A binder for this site on a UBC core domain-containing protein from the Terrabacteria group faces a mixed chemical problem. Nonpolar and aromatic side chains lie among lysines, glutamates and small polar residues. Covering a greasy patch is generally favorable, but a polar group stripped of its water needs a new partner.

Target sequence: MGVAKMSAWRTDQRMRLAAEAEVLKTELPHFTWYDEASATNATIRGEHTTTAGNTYRLCLHVTSNFPNSLPGLYVTSPCPLVGYGGKTIQSYGTSHTMHVWKPDWDNYAKLCHWKEEFWSPSNTLLSVLMKGMLWLEAFEVHCKTGKSIDEYSLNFR

Starting binder, a helical miniprotein of 80 residues: DDDKDDDELFEFFKIIFDIMDLLAEGRGDNNEFSEEEMKILDELMDFIEEFFEKLKNSAVAGEVRGVLRIFFKYLALVLK

Computed backbone of the complex, before any changes:
């Protein structure tokens, strides 16, 4: 029986993630690690309540090659994520309009917080989560106005 | 008018995200901004101040202040 999918982090990754965890504990104490010892399943989950008072659940998947690869950022609640006119965010097609990726996980909206070619290992998990929080604020303007989020470039275009 | 305030808030968000994109692009391999990039950043920050002054007493002032709190925290973390 193989358990290769439950790979542990390398020593250098564990040192980096320990530093990341200390920053998150200070700056976003309401976000919680899940499966943090697994290089394939580790996530950071928590809620953001927007200025308007609406609460969303964010899930950040720390990918197995972090920090050399970008993490995946998802809105897991509400699900589906519903925009202007009752349309799900995924119904905007290939997500160019709303800065989301094709879902690869339970139909959650996956946010485009960085283009892969511009990701740098110096970027932090906190900065990705804060981009997600700003996206949620912009999403609520979309819900009121119908204007697409592709006018908001979260990553270099 | 509500539509006018919402339109201005939309434009405010465009400026915020343009700055975030500039910060991502300008931090290239050596984490330094060019003189041109610093100039663009200064112009975008001036637009933020202009929109804040326009909207600070509007129906969307709460949204503007909340977004700016998040944005300035993001800036402080990125520019370290």
């Amino acid at each position: 029986m193989g358990v290769a999918k439950m790979s542990a982090w390398r020593t250098d990754q564990r040192m980096r993630l320990a530093a990341e965890a200390e920053v998150l504990k200070t700056e976003l104490p309401h976000f919680t690690w899940y499966d943090e010892a697994s290089a394939t399943n580790a996530t950071i989950r928590g809620e953001h309540t927007t200025t308007a008072g609406n609460t969303y659940r964010l899930c950040l998947h720390v990918t197995s090659n972090f920090p050399n690869s970008l993490p995946g950022l998802y809105v897991t609640s509400p699900c589906p994520l519903v925009g202007y006119g009752g349309k799900t965010i995924q119904s905007y097609g290939t997500s160019h309009t709303m800065h989301v990726w094709k879902p690869d996980w339970d139909n959650y909206a996956k946010l485009c917080h960085w283009k892969e070619e511009f990701w740098s290992p110096s970027n932090t998990l906190l900065s990705v989560l804060m981009k997600g929080m700003l996206w949620l604020e912009a999403f609520e303007v979309h819900c009121k106005t119908g204007k697409s989020i592709d006018e908001y470039s979260l990553n270099f275009r | 008018d509500d539509d006018k305030d919402d339109d201005e808030l939309f434009e405010f968000f465009k400026i915020i995200f343009d700055i975030m994109d500039l910060l991502a692009e300008g931090r290239g391999d050596n984490n330094e901004f060019s003189e041109e990039e610093m100039k663009i950043l200064d112009e975008l920050m001036d637009f933020i101040e202009e929109f804040f002054e326009k909207l600070k007493n509007s129906a969307v002032a709460g949204e503007v202040r909340g977004v700016l709190r998040i944005f300035f925290k993001y800036l402080a973390l990125v520019l370290k």

The binder meets the target with helices 1 and 3. All structures and binding outcomes here are computed, and none is measured. Each design is compared with the parent sequence, meaning the best one so far, and every mutation is in the binder.

L77E: keep or toss, binding-wise?

Prediction: Keep; modelled binding improves greatly. On helix 3, L77 rests against target L126. Glutamate preserves that contact, reaches target T124 and S127, and forms a hydrogen bond with T124. A carboxylate probably suits this hydroxyl-bearing patch better than leucine does. Binder F71 also picks up target L134, while F10 and K73 each give up an interaction. L77E enters the parent sequence.

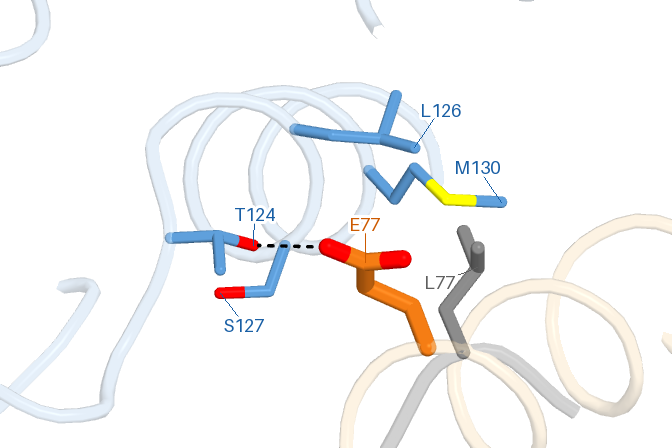
L77E beside target T124, L126, S127 and M130, with the old side chain gray, the new one orange and target residues blue. These views use one predicted model apiece and draw its polar contacts as dashes; the description keeps to bonds found in a majority of the models.

True or false: L44M would boost the binder's affinity for the target?

Prediction: False; computed affinity stays about level. Position 44 lies on helix 2, where neither leucine nor methionine makes lasting contact with the target. The parent sequence stands.

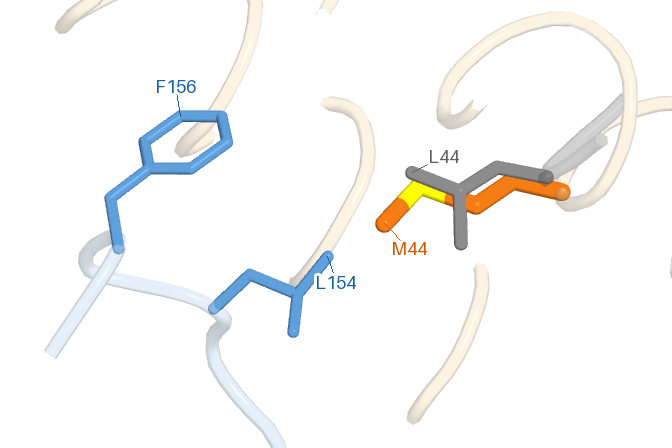
L44M, shown with target L154 and F156.

With F13V/F17Y/A24W, would the binder hold onto the target more firmly?

Prediction: No, it is expected to hold far less firmly. Along helix 1, F13 covers target E137, A138 and V141, F17 meets target H99, W135, A138 and I149, and A24 touches target W114. The mutant cannot be placed reliably. Lost packing at 13 or crowding at 24 could be responsible, but the effects cannot be separated.

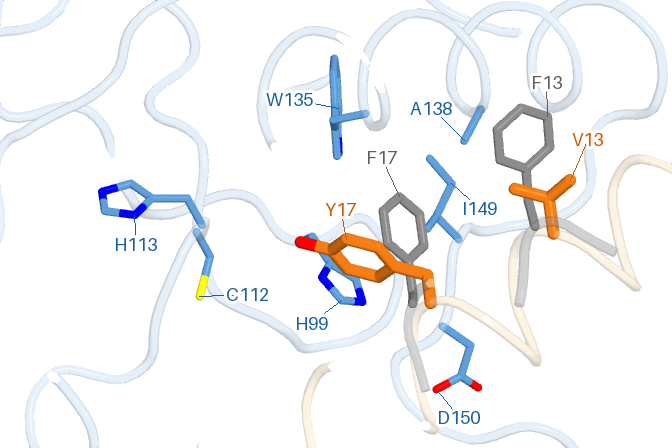
F17Y and F13V overlaid on the parent's pose, near target H99, W135, A138 and I149.

E11Y: keep or toss?

Prediction: Toss; predicted binding worsens. Neither residue at this helix 1 position steadily engages the target. Neighboring binder F10 trades target V141 for E151, but the contacts offer no clear explanation.

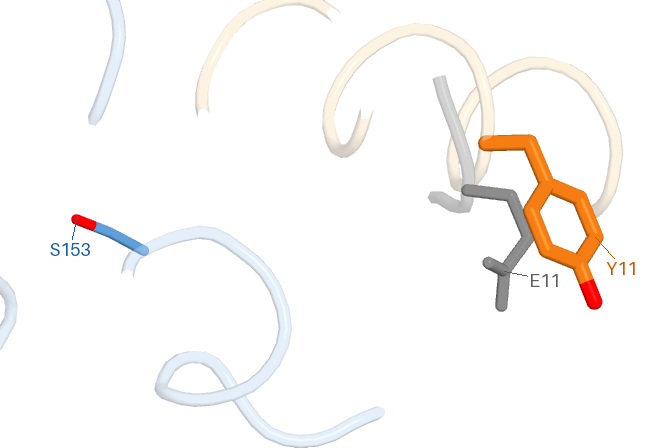
E11Y, shown with target S153.

True or false: M20Y would raise affinity for the target?

Prediction: False; modelled affinity drops sharply. M20, on helix 1, lies against target K131 and L134, and the tyrosine version has no dependable bound arrangement. A rigid ring with a polar tip may not fit where flexible methionine does.

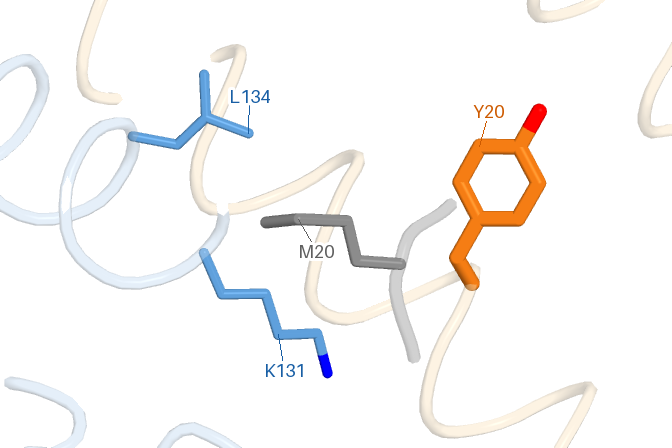
M20Y overlaid on the parent's pose, beside target K131 and L134.

Given K73N, would the binder grip the target more firmly?

Prediction: No, the computed grip is much weaker. From helix 3, K73 forms a salt bridge with target E27 and leans on target M130. Shorter, neutral asparagine keeps only M130, which suggests that reaching E27 with a positive charge matters.

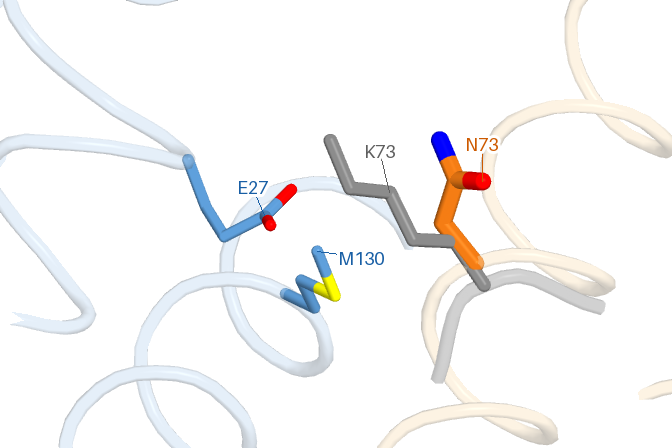
K73N with target E27 and M130.

D7V/E25D/L44A: keep or toss, as far as binding goes?

Prediction: Toss; predicted binding is far worse. On helix 1, D7 grazes target T145 and K147, and E25 touches target F118. L44 has no steady target partner. The mutant's placement is uncertain, so the cause stays open, although shortening position 25 could cost a contact and alanine at 44 could loosen the binder's own fold.

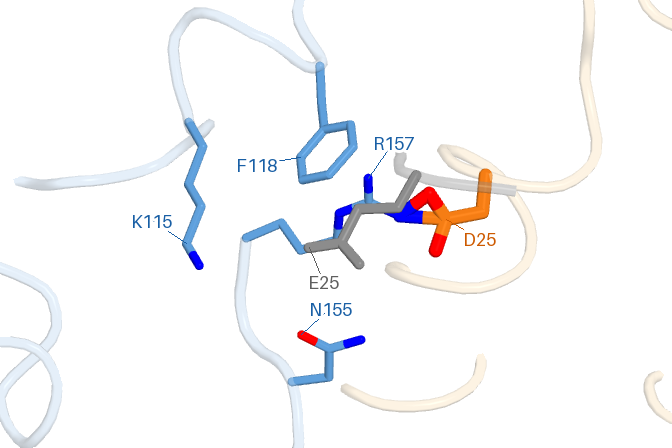
E25D with target K115, F118, N155 and R157.

True or false: A24E would strengthen binding?

Prediction: True, computed affinity goes up. Glutamate retains alanine's contact with target W114 and extends from helix 1 to form a salt bridge with target K131. That charge pair is the likely source of the gain. A24E joins L77E in the parent sequence.

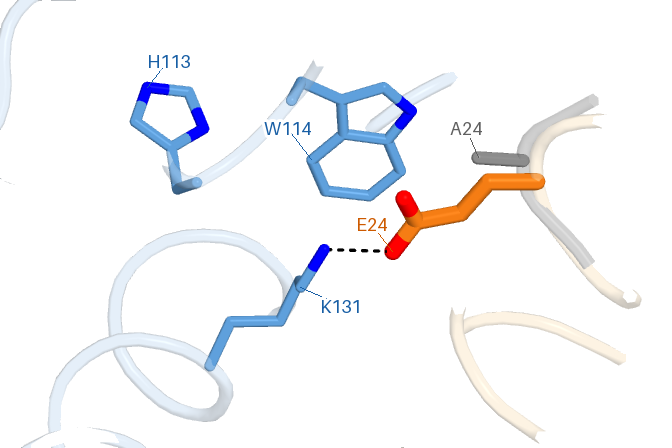
A24E with target H113, W114 and K131.

Would a binder carrying E11D/E25Q/F71Q hold on more tightly?

Prediction: No, it is expected to hold far less tightly. In the parent sequence, E25 pairs with target K115 and touches target F118, F71 on helix 3 meets target L134, and E11 has no steady partner. No trustworthy complex emerges for the mutant. Removing the charge at 25 and making 71 polar are both plausible causes.

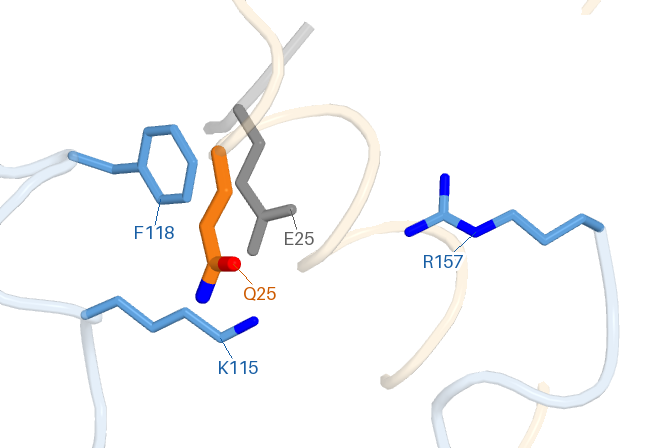
E25Q overlaid on the parent's pose, near target K115, F118 and R157.

F71L: keep or toss?

Prediction: Toss; modelled binding worsens. Leucine still touches target L134, and binder F17 and I70 even gain contacts with target L134 and M133, respectively. The contacts do not explain the loss; perhaps the larger ring supports the binder's own packing.

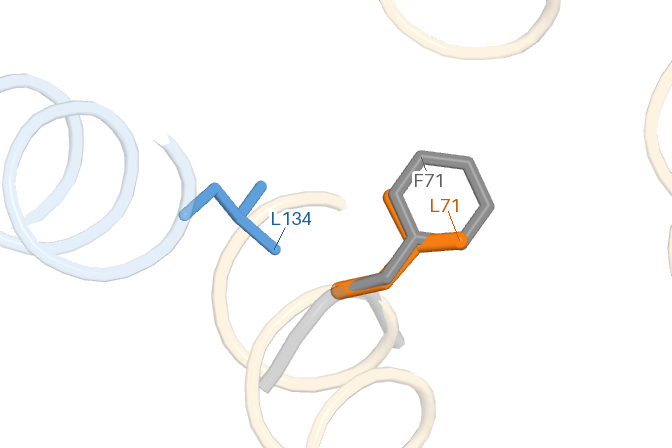
F71L beside target L134.

True or false: F10V/E11F/E24F would boost affinity?

Prediction: False; predicted affinity falls steeply. On helix 1, F10 spans target V141, K147, S148 and Y152, whereas valine reaches only Y152. Position 11 remains unengaged. F24 keeps target W114 and K131 and adds N123, but cannot form the salt bridge. Losing that bridge may contribute, though this design does not isolate it.

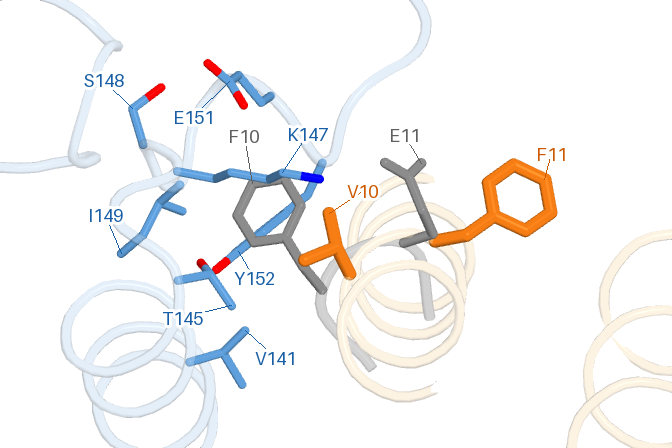
F10V and E11F with target V141, K147, S148 and Y152.

With G62P, would the binder hold the target more firmly?

Prediction: No, the modelled hold is about as firm as before. Glycine and proline alike only brush target T51 from helix 3. Binder E24 gains a contact with target F118, to no evident benefit, and the parent sequence is unchanged.

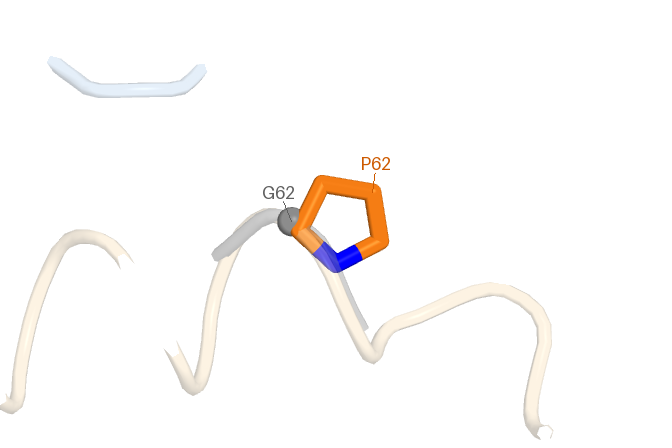
G62P, with no target residue near enough to draw.

K14F: keep or toss, binding-wise?

Prediction: Toss; computed binding weakens. K14, on helix 1, lies along target Y152 and F156, while phenylalanine meets only Y152. Lysine's long, flexible chain may follow this aromatic surface better than a stiff ring can.

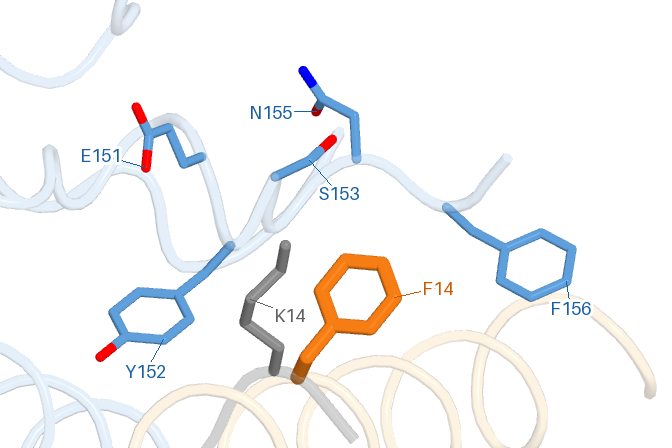
K14F with target E151, Y152 and F156.

True or false: I70D would increase affinity for the target?

Prediction: False; predicted affinity plunges. I70, on helix 3, sits against target L134 and E137, and the mutant finds no convincing position on the target. Aspartate would put a negative charge beside both a leucine and a glutamate, probably combining costly dehydration with repulsion.

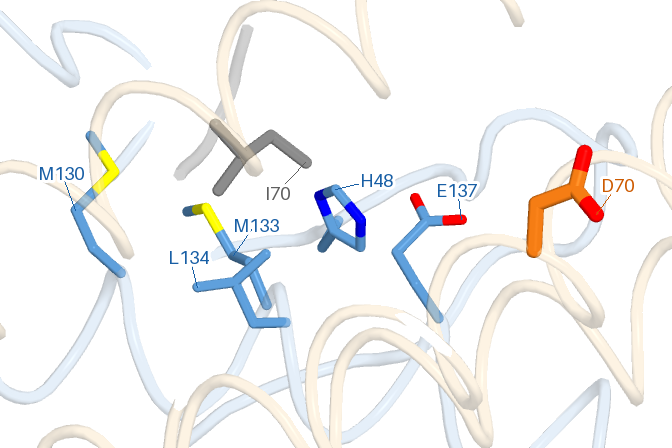
I70D overlaid on the parent's pose, among target M130, M133, L134 and E137.

Would F10Y/F13W/F17Y give the binder a firmer hold?

Prediction: No, the expected hold is about the same. Y10 keeps target V141 and K147 and hydrogen-bonds to E151, but leaves S148 and Y152. W13 adds target L134. Y17 keeps target I149 and exchanges A138 for H99 and D150, while binder D18 and D21 come close to that like-charged aspartate. Gains and penalties may cancel, and the parent sequence stays.

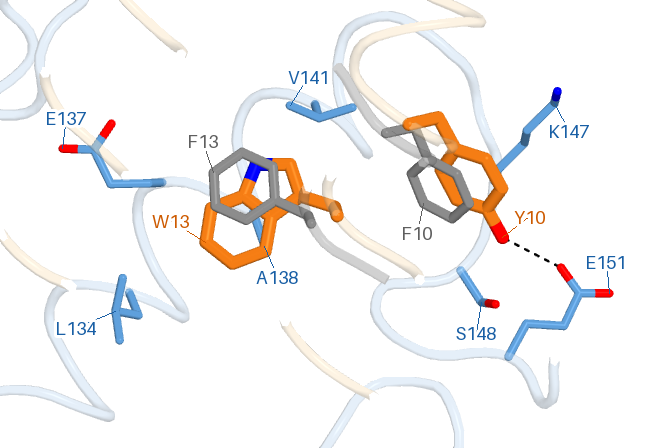
F10Y and F13W with target L134, E137, A138, V141, K147 and E151.

Y74F: keep or toss?

Prediction: Toss; modelled binding declines. Either ring at this helix 3 position contacts target S127, M130 and K131, so the contacts leave the difference unexplained. The hydroxyl may suit these partly polar surroundings.

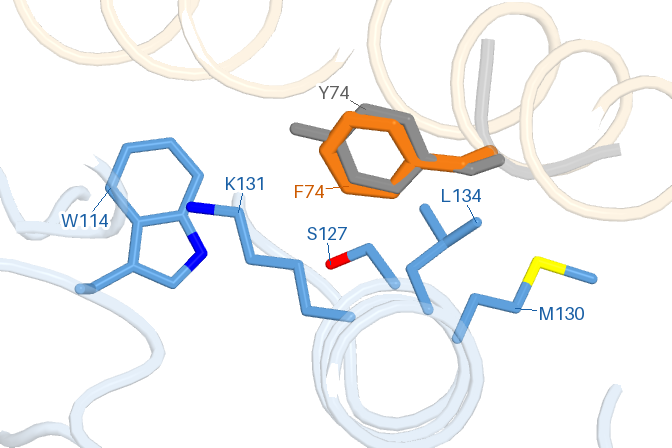
Y74F with target S127, M130 and K131.

True or false: G28A/G62P/V67A would boost the binder's affinity?

Prediction: True, computed affinity rises. On helix 1, A28 reaches target F118, where glycine has no steady contact. P62 still skims target T51, and A67 on helix 3 gives up valine's contact with target E137 for a light touch on L134. Binder R27 gains hydrogen bonds to target S122 and N123, and binder I70 adds target M130. G62P alone makes little difference, so the alanines may matter more, but neither is isolated. All three enter the parent sequence.

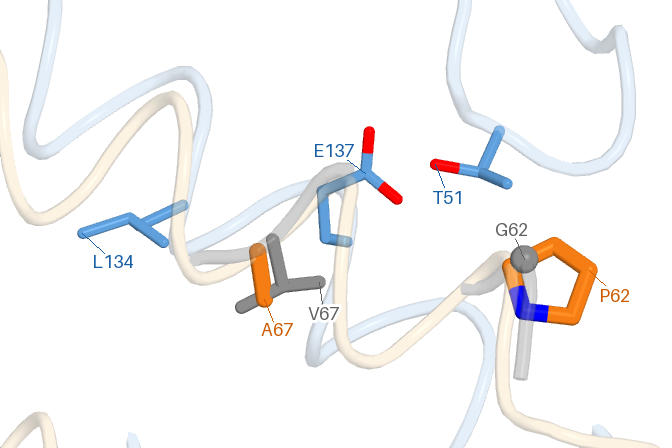
V67A and G62P with target T51, L134 and E137.

With D18S/R27K/A59K, would the binder hold on more firmly?

Prediction: No, it is predicted to hold about as firmly as before. On helix 1, S18 replaces a salt bridge to target R157 with a contact to target L154, and binder K27 touches target S122 and N123 without arginine's hydrogen bonds. Loop position 59 stays unengaged. A new salt bridge between binder E63 and target K144 may offset the losses. The mutations are not carried forward.

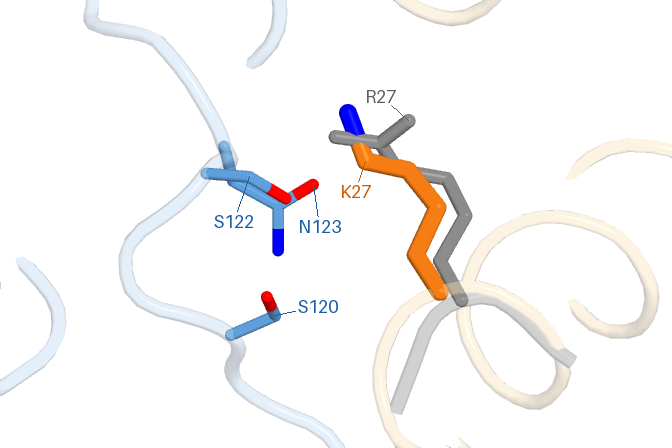
Binder R27K with target S120, S122 and N123.

F10T/A59K/K80Q: keep or toss?

Prediction: Either. Modelled binding is essentially unaffected, so the parent sequence stands. T10 retains target K147 but loses V141, E151 and Y152, while binder D6 gains target T145. In the loops, position 59 remains free and Q80 loses lysine's faint contact with target V23. The ring at 10 appears dispensable in this setting.

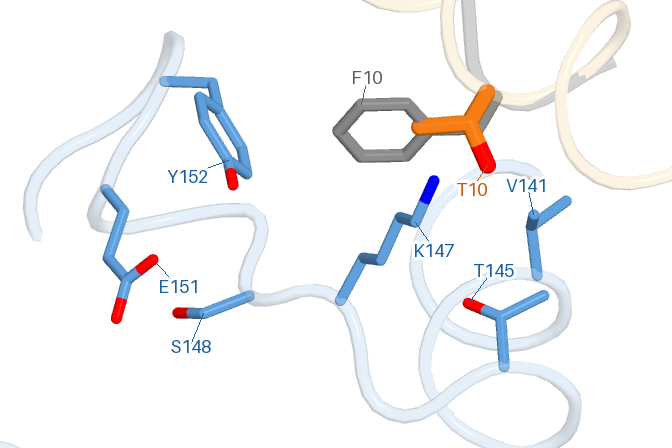
F10T with target V141, K147, E151 and Y152.

The best design overall carries A24E/G28A/G62P/V67A/L77E. It is predicted to bind far better than the starting binder, and its interface is modelled with confidence.

Final sequence: DDDKDDDELFEFFKIIFDIMDLLEEGRADNNEFSEEEMKILDELMDFIEEFFEKLKNSAVAPEVRGALRIFFKYLAEVLK

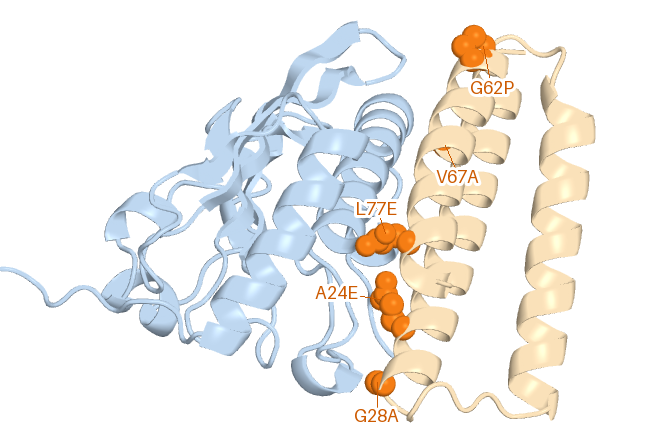
The whole final complex, with the target pale blue, the binder pale orange and side chains that differ from the start as orange spheres.

The predictions favor a nonpolar center flanked by well-matched polar groups. Binder F13, F17, M20, I70 and F71 cover the target helix from M130 to V141. Flexible methionine is preferred to tyrosine at 20, isoleucine to aspartate at 70, and phenylalanine to leucine at 71. Positions 13 and 17 accept other aromatic rings in one combination, and position 10 can be more forgiving than its broad contacts suggest.

Around that center, the predictions favor glutamate at 77 for target T124, glutamate at 24 for target K131, and lysine at 73 for target E27, along with lysine at 14 and tyrosine at 74. Alanines at 28 and 67 with proline at 62 help as a set. Changes to avoid include a negative charge at 70, a short neutral residue at 73, tyrosine at 11 and phenylalanine at 14. Aromatics at 24 and replacements for E25 also warrant caution, although their poor predicted outcomes come only alongside other mutations.